Engineer: The target is a DUF1876 family protein from Actinomycetota: MEMDVKVDIHIWEDATDTVVRAELFLRGDHFETMGKARRNPEDRPVPVIGEEIAVARALGSLALQVMESANHKIQDFFEPA

The starting minibinder is: DKYYSVILTSEEFFEIIRLAYEILKGNPKAVKELVELRKKLRKKYGKSPAAVLFVDALGYIVVEKYYNKQ

Here is the predicted structure of the unmutated complex.
Amino acid sequence: MEMDVKVDIHIWEDATDTVVRAELFLRGDHFETMGKARRNPEDRPVPVIGEEIAVARALGSLALQVMESANHKIQDFFEPA
Amino acid sequence: DKYYSVILTSEEFFEIIRLAYEILKGNPKAVKELVELRKKLRKKYGKSPAAVLFVDALGYIVVEKYYNKQ
């Protein structure tokens, strides 16, 4: 049976910063990560690029959290203290 | 402020997460796999602005890891 996964994304932007919160519930676990992008004053003012960078940083953090959680559960299953 | 949800199948989500993790840990073989996955997802979800943002952001993980010296 195929299940869907929902990742909730909240984006805050001002003149210089884009901040993203990525949140997900997975099998009773809650994961929440943040990513931030700061627009260089010398760069083009294109909000979409800042959003993609901030999302990418949030996703990278999410991947680390989810995979490290899974690795700990696998380790505990085979080698309990 | 923007709020949106990205809905993926379990298989797609875990493939994304595993590849992103491998790239961040320095496994260059995962880059090719992520590029191919991004192409498939962009084709599948290309009419959803939220999904397109999410999928395009995957490419920036590669750029950040390997091209931030530029």

Analyst: All structures and binding effects here come from computation, not measurement.

Engineer: Round 1 makes D1S+Y60V in the binder. What happens?

Analyst: The modelled interface improves, and this becomes the incumbent, the design that further substitutions build on. At the binder's N-terminus, serine gives up aspartate's hydrogen bond to target H10 and rests against target W12. In binder helix 3, Y60 lies on target E52 and I53, whereas V60 meets target A56. A compact hydrophobic group may suit that helix face, though either substitution could be responsible.

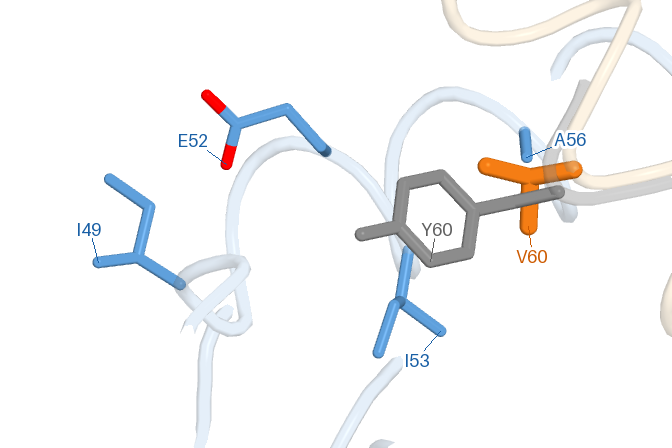
Y60V is shown near target E52, I53 and A56, with the old side chain gray, the new one orange and target residues blue. Each close-up shows one of several predicted models, with close polar atoms joined by dashes; the discussion ignores those that don't recur across predictions.

Engineer: How does S1W+S10M+I17V fare in round 2?

Analyst: Predicted affinity falls, so the incumbent stays. Binder W1 still touches target W12, and M10 adds contact with target V5 and L26. In helix 1, V17 meets target A63, V66 and M67 as isoleucine does, but being shorter it may fill the space less well. A salt bridge from binder K25 to target E68 also disappears.

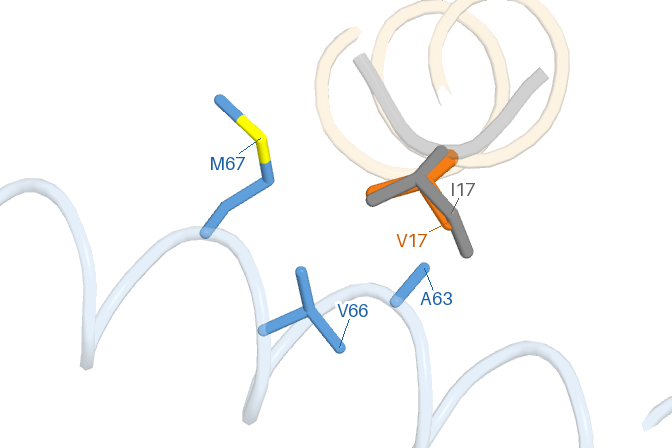
I17V is shown beside target A63, V66 and M67.

Engineer: What about V6F+F13W+I17V+Y21H in round 3?

Analyst: That set is expected to hurt and is dropped. Binder F6 keeps the strand's backbone hydrogen bond to target V7. In helix 1, the larger W13 leaves target V7 and reaches L62, A63 and V66. Binder V17 loses target V66, while H21 retains target M67 but loses tyrosine's contact with L64 and hydrogen bond to N71. Together, these shifts suggest a poorer fit for the helix.

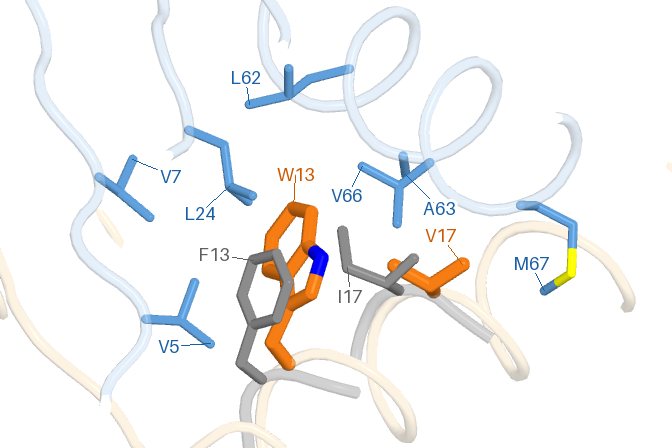
F13W+I17V is shown among target V5, V7, L24, L62, A63, V66 and M67.

Engineer: Round 4 brings Y4E+A57E+E64D. What is the result?

Analyst: Predicted affinity falls sharply, and the incumbent stands. No reliable bound arrangement emerges, so the new contacts are unknown. In the incumbent, strand residue Y4 covers target I11, while in helix 3, A57 nestles against target V55 and A56, and E64 pairs with target R57. Putting charges at the two hydrophobic sites is a plausible cause.

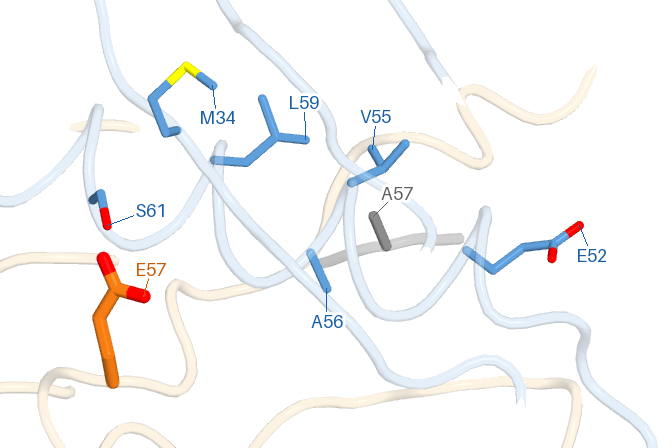
A57E is shown near target E52, V55, A56 and L59, with the variant laid onto the earlier design's pose.

Engineer: And S10M+F14Q in round 5?

Analyst: Predicted binding is essentially unchanged, so neither is kept. Early in binder helix 1, M10 preserves the backbone hydrogen bond to target M3 and adds packing against target V5 and L26. Binder Q14 loses phenylalanine's contact with that same L26. The hydrophobic gain and loss may cancel, or both may matter little.

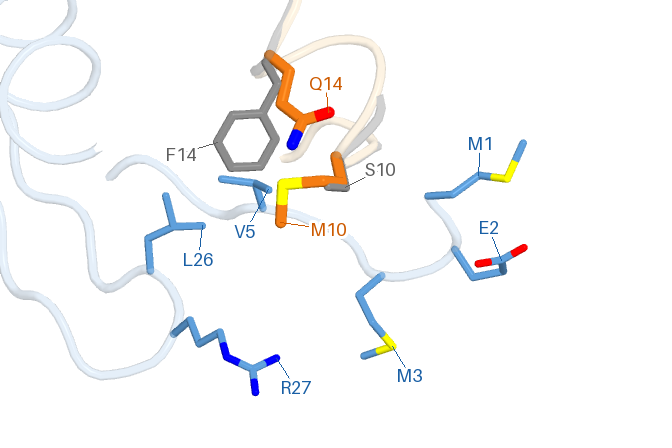
S10M+F14Q is shown with target M3, V5 and L26.

Engineer: What does S5R+R18N+L53A+I61R do in round 6?

Analyst: It is computed to be strongly unfavorable and is discarded. On the binder strand, R5 turns a hydrogen bond with target D8 into a salt bridge, while position 18 only grazes target M67 either way. In helix 3, A53 loses leucine's contact with target V55, and R61 gives up isoleucine's packing against target A56 and L59. Losing that hydrophobic cover probably outweighs the new charge pair.

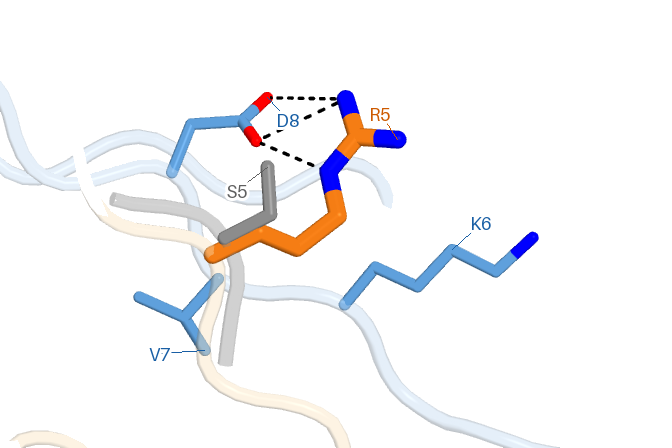
S5R is shown alongside target K6, V7 and D8.

Engineer: Round 7 is Y3H+S10G+E11K. How does it compare?

Analyst: The modelled interface holds level, and the incumbent remains. On the binder strand, H3 keeps contact with target H10 and adds a hydrogen bond to target D8. Binder G10 retains the backbone bond to target M3, which needs no side chain, and E11K removes a negative charge near target E2. These look useful but yield no net gain.

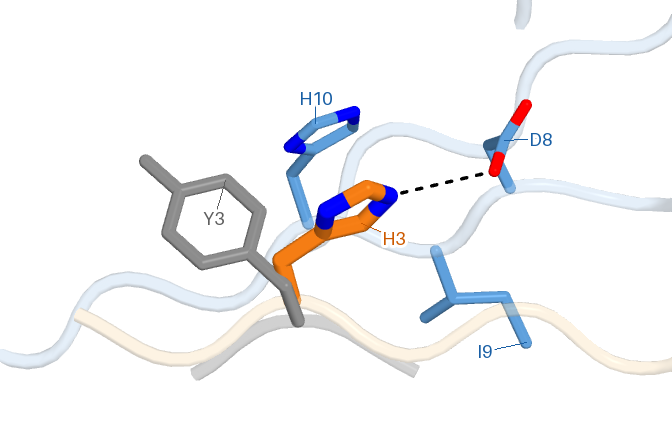
Y3H is shown next to target D8, I9 and H10.

Engineer: What comes of Y3Q+R18A+L53E+E64T in round 8?

Analyst: It is predicted to diminish binding and is set aside. Binder Q3 hydrogen-bonds to target H10, and A18 stays at the fringe of target M67. The likelier trouble is in helix 3, where L53E trades packing against target V55 for a like charge near target E51, and E64T removes the salt bridge to target R57.

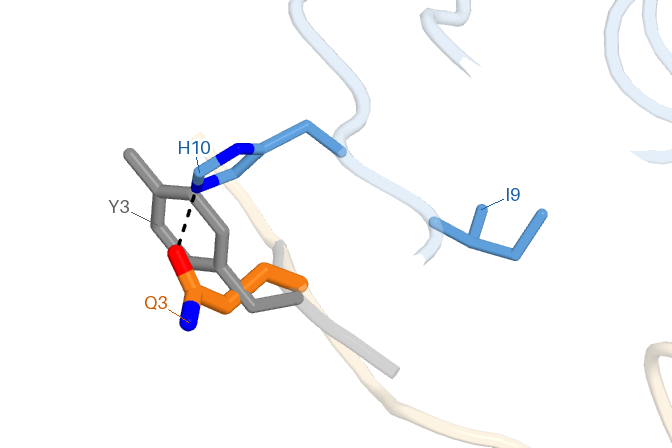
Y3Q is shown with target I9 and H10.

Engineer: And round 9, with I7W+I61Q?

Analyst: The modelled interface deteriorates, so both isoleucines stay. On the binder strand, W7 touches target D4 and K6 just as I7 does. In helix 3, Q61 keeps target A56 but loses L59. A polar amide may suit that hydrophobic patch poorly, although the bulky tryptophan could also contribute.

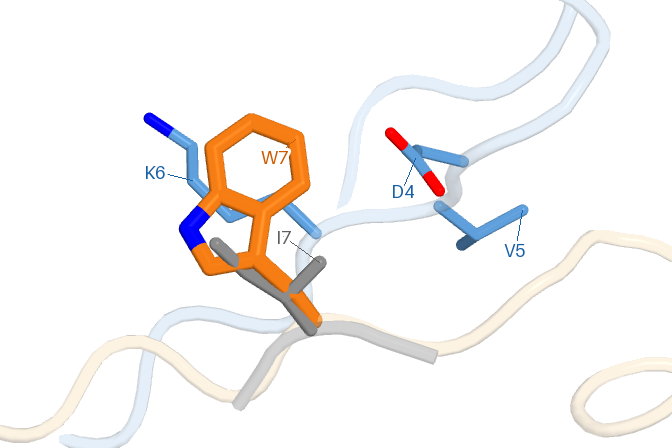
I7W is shown beside target D4, V5 and K6.

Engineer: Round 10 tries A57L+I61M. What is the prediction?

Analyst: The pair is expected to hurt and is not kept. Binder L57 reaches target L59 but loses V55, and M61 only skims target A56 and G60. Binder L53 also comes off target V55. My inference is that helix 3 sits too close to the target to accommodate leucine comfortably at position 57.

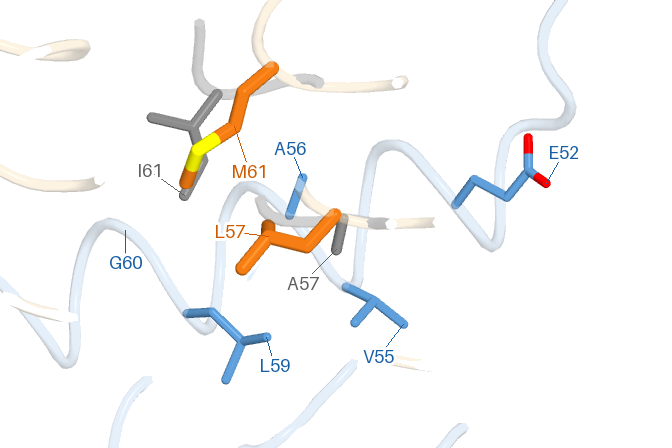
A57L+I61M is shown against target V55, A56, L59 and G60.

Engineer: How about I17L+F54Q in round 11?

Analyst: The modelled interface deteriorates badly, leaving the incumbent in place. In binder helix 3, F54 spans target V7 on the strand and L59 on the helix, whereas glutamine makes no lasting contact. In helix 1, L17 loses target M67. Removing an aromatic ring from this hydrophobic junction seems the larger cost, but the two effects are not separated.

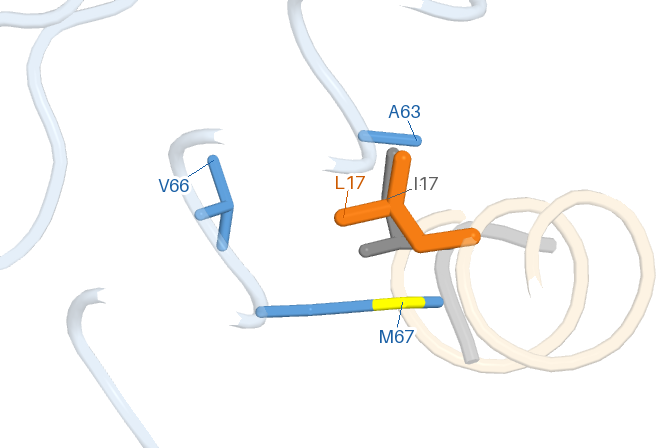
I17L is shown near target A63, V66 and M67.

Engineer: Round 12 has T9N+F13V+I61L. Where does that land?

Analyst: It is computed to be unfavorable, so nothing carries forward. Binder position 9, at the strand's end, only brushes the target with either residue. The smaller V13 keeps target V5 and L24 but no longer reaches V7, and binder L61 keeps target A56 but loses L59. Size and branching appear to matter here as well as hydrophobicity.

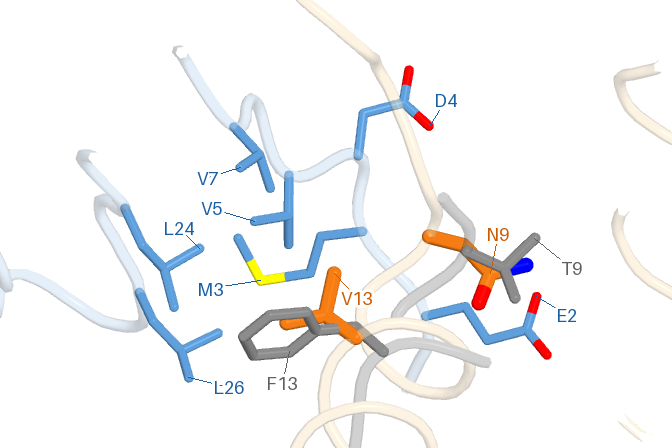
T9N+F13V is shown with target M3, D4, V5, V7 and L24.

Engineer: What happens with Y3H+S10G+D56N in round 13?

Analyst: Predicted affinity stays about the same, and the incumbent is retained. Binder H3 again bonds to target D8, and G10 keeps its backbone link. In helix 3, D56 has no steady partner, while N56 hydrogen-bonds to target E52. Such polar bonds may do little more than replace bonds to water.

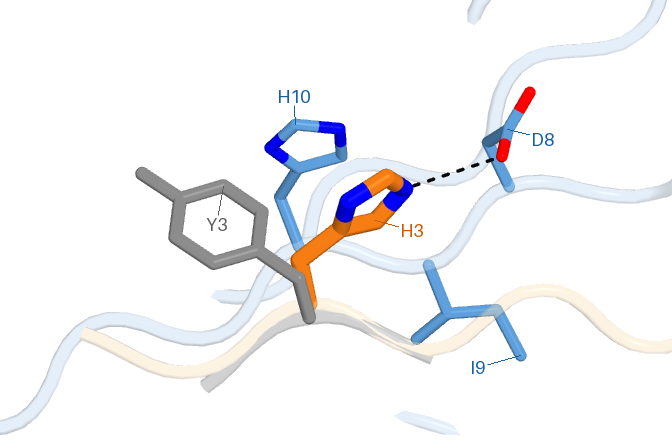
Y3H is shown alongside target D8, I9 and H10.

Engineer: And I7M+A20F+I61M in round 14?

Analyst: Predicted affinity falls, and the set is dropped. In binder helix 1, F20 lies against target G60 and A63, where alanine hardly makes contact. However, binder F13, I17 and Y21 lose target V7, V66 and L64 respectively, so the ring may be nudging the helix away. Binder M7 also loses target D4, and M61 loses target L59.

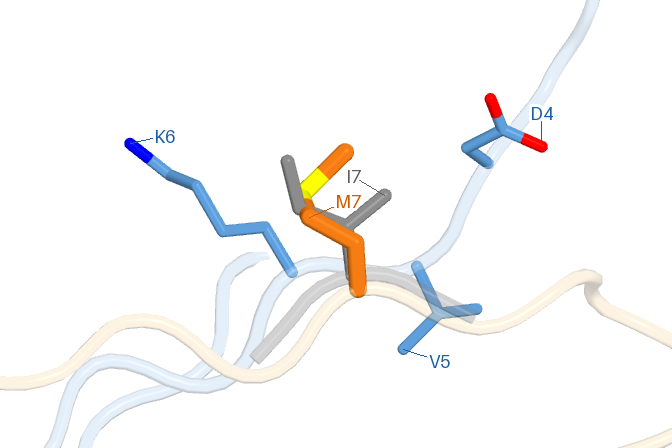
I7M is shown next to target D4, V5 and K6.

Engineer: Round 15 tries Y3H+D56R+A57S. What is the result?

Analyst: It is predicted to boost binding and becomes the incumbent. Binder R56 forms a salt bridge with target E52, where aspartate offers only a like charge. Binder S57 is small enough to keep alanine's packing against target V55 and A56, and it hydrogen-bonds to the backbone of E52. Binder H3 bonds to target D8, as in two neutral rounds, which hints that the helix 3 pair contributes without proving it.

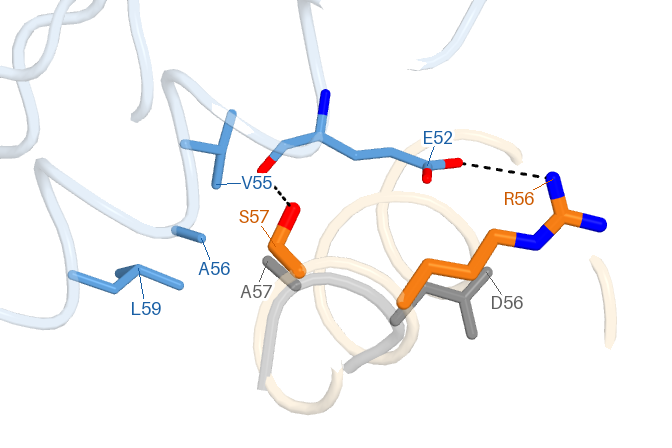
D56R+A57S is shown with target E52, V55, A56 and L59.

Engineer: What does S10G+V31A+K69L+Q70N do in round 16?

Analyst: Predicted affinity rises, and all four enter the incumbent. In the binder's tail, K69 and Q70 have no steady partners. Now L69 settles against target P45, V48 and I53, with a backbone hydrogen bond to target R44. Binder N70 pairs backbones with target R38 and touches P41. Binder G10 keeps its existing bond and A31, in helix 2, stays off the interface, so the newly anchored tail is the likeliest explanation.

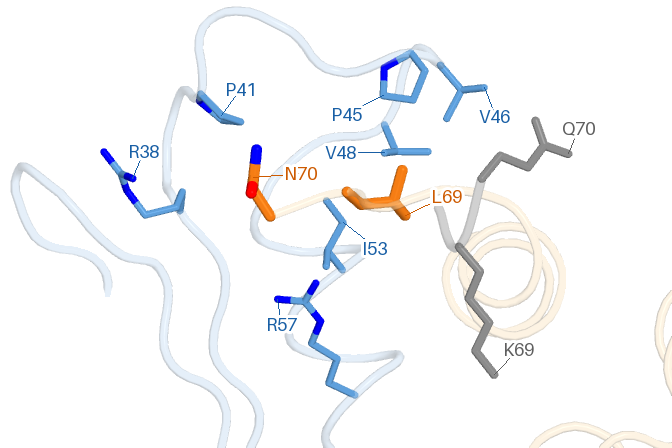
K69L+Q70N is shown near target R38, P41, P45, V48 and I53, with the old binder laid onto the new pose.

Engineer: How does I7T+I16V+R56N+L69P fare in round 17?

Analyst: The combination is expected to hurt and is discarded. Binder P69 loses all of leucine's contacts, and N70 loses its backbone bond to target R38, suggesting that proline's constrained backbone releases the tail. Binder T7 also loses target K6, and N56 replaces the salt bridge to target E52 with a hydrogen bond. Position 16 has no steady contact either way.

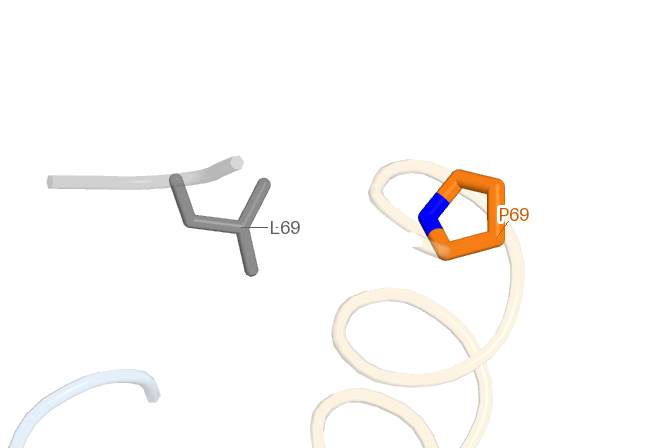
L69P is shown with the old binder laid onto the new pose and no target residue close enough to draw.

Engineer: And R56N+S57A+E64D in round 18?

Analyst: The computed effect is about neutral, so the incumbent stays. Binder N56 hydrogen-bonds to target E52, A57 keeps the packing without serine's hydrogen bond, and D64 still pairs with target R57. Apparently neither the arginine's salt bridge nor the serine's hydroxyl is essential in this setting.

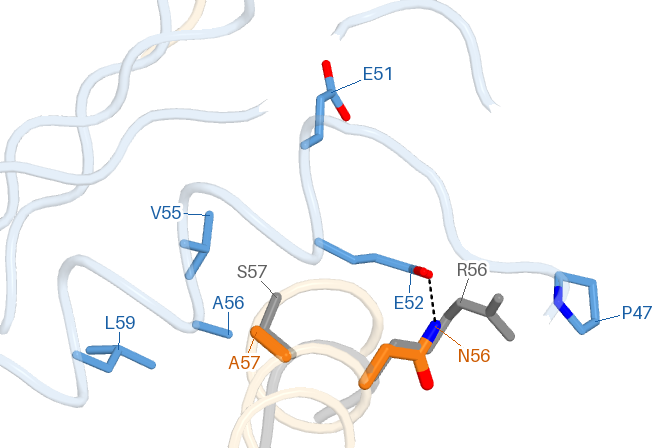
R56N+S57A is shown beside target E51, E52, V55 and A56.

Engineer: Round 19 is Y4F+I7Y+L69K. What happens?

Analyst: The modelled interface deteriorates, and the set is not kept. Binder F4 preserves the strand pairing and touches target I9 as well as I11, but Y7 loses target D4, and binder H3 lets go of target D8. Binder K69 has none of leucine's contacts, consistent with a hydrophobic patch that suits lysine poorly.

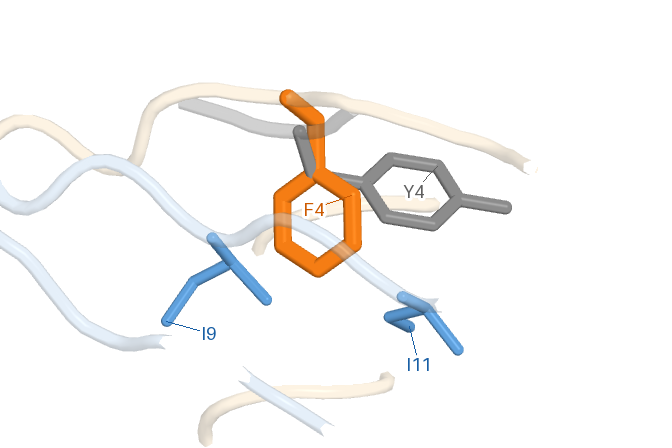
Y4F is shown with target I9 and I11.

Engineer: Which design comes out best overall?

Analyst: The round 16 incumbent, which is predicted to bind far better than the start. It carries D1S+Y3H+S10G+V31A+D56R+A57S+Y60V+K69L+Q70N, giving: SKHYSVILTGEEFFEIIRLAYEILKGNPKAAKELVELRKKLRKKYGKSPAAVLFVRSLGVIVVEKYYNLN

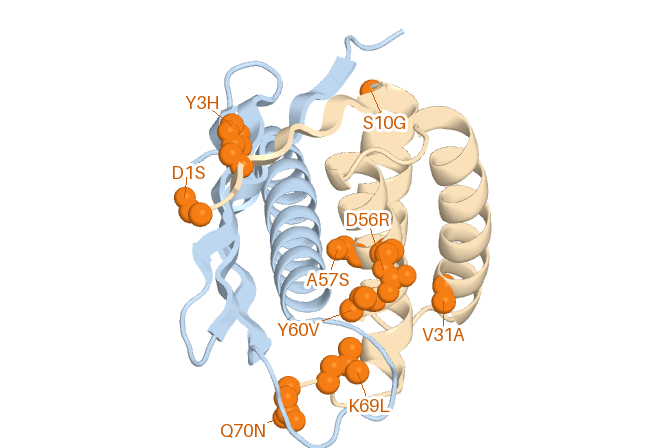
The whole final complex is shown with the target pale blue, the binder pale orange and side chains that differ from the start as orange spheres.

Engineer: So what does this target want from a binder?

Analyst: The predictions favor a binder strand whose positions 2, 4, 6 and 8 pair backbones with target I11, I9, V7 and V5, backed by closely fitted hydrophobic helices. In helix 1, that means phenylalanine at 13 against the target's sheet, with isoleucine at 17 and tyrosine at 21 around target M67. In helix 3, it means leucine at 53, phenylalanine at 54, compact valine at 60 and isoleucine at 61, around target V55, A56 and L59. Position 57 does best small, as alanine or serine.

Around that core, they favor isoleucine at binder position 7, an acid at 64 facing target R57, arginine or asparagine at 56 facing target E52, and leucine at 69 against target P45, V48 and I53. Designs fare worse in the predictions when they put charges or amides at core positions 53, 54, 57 or 61, add bulk at 20 or 57, reshape 13, 17 or 61, or replace leucine 69 with proline or lysine. Because every round combines substitutions, each single-position preference remains an inference.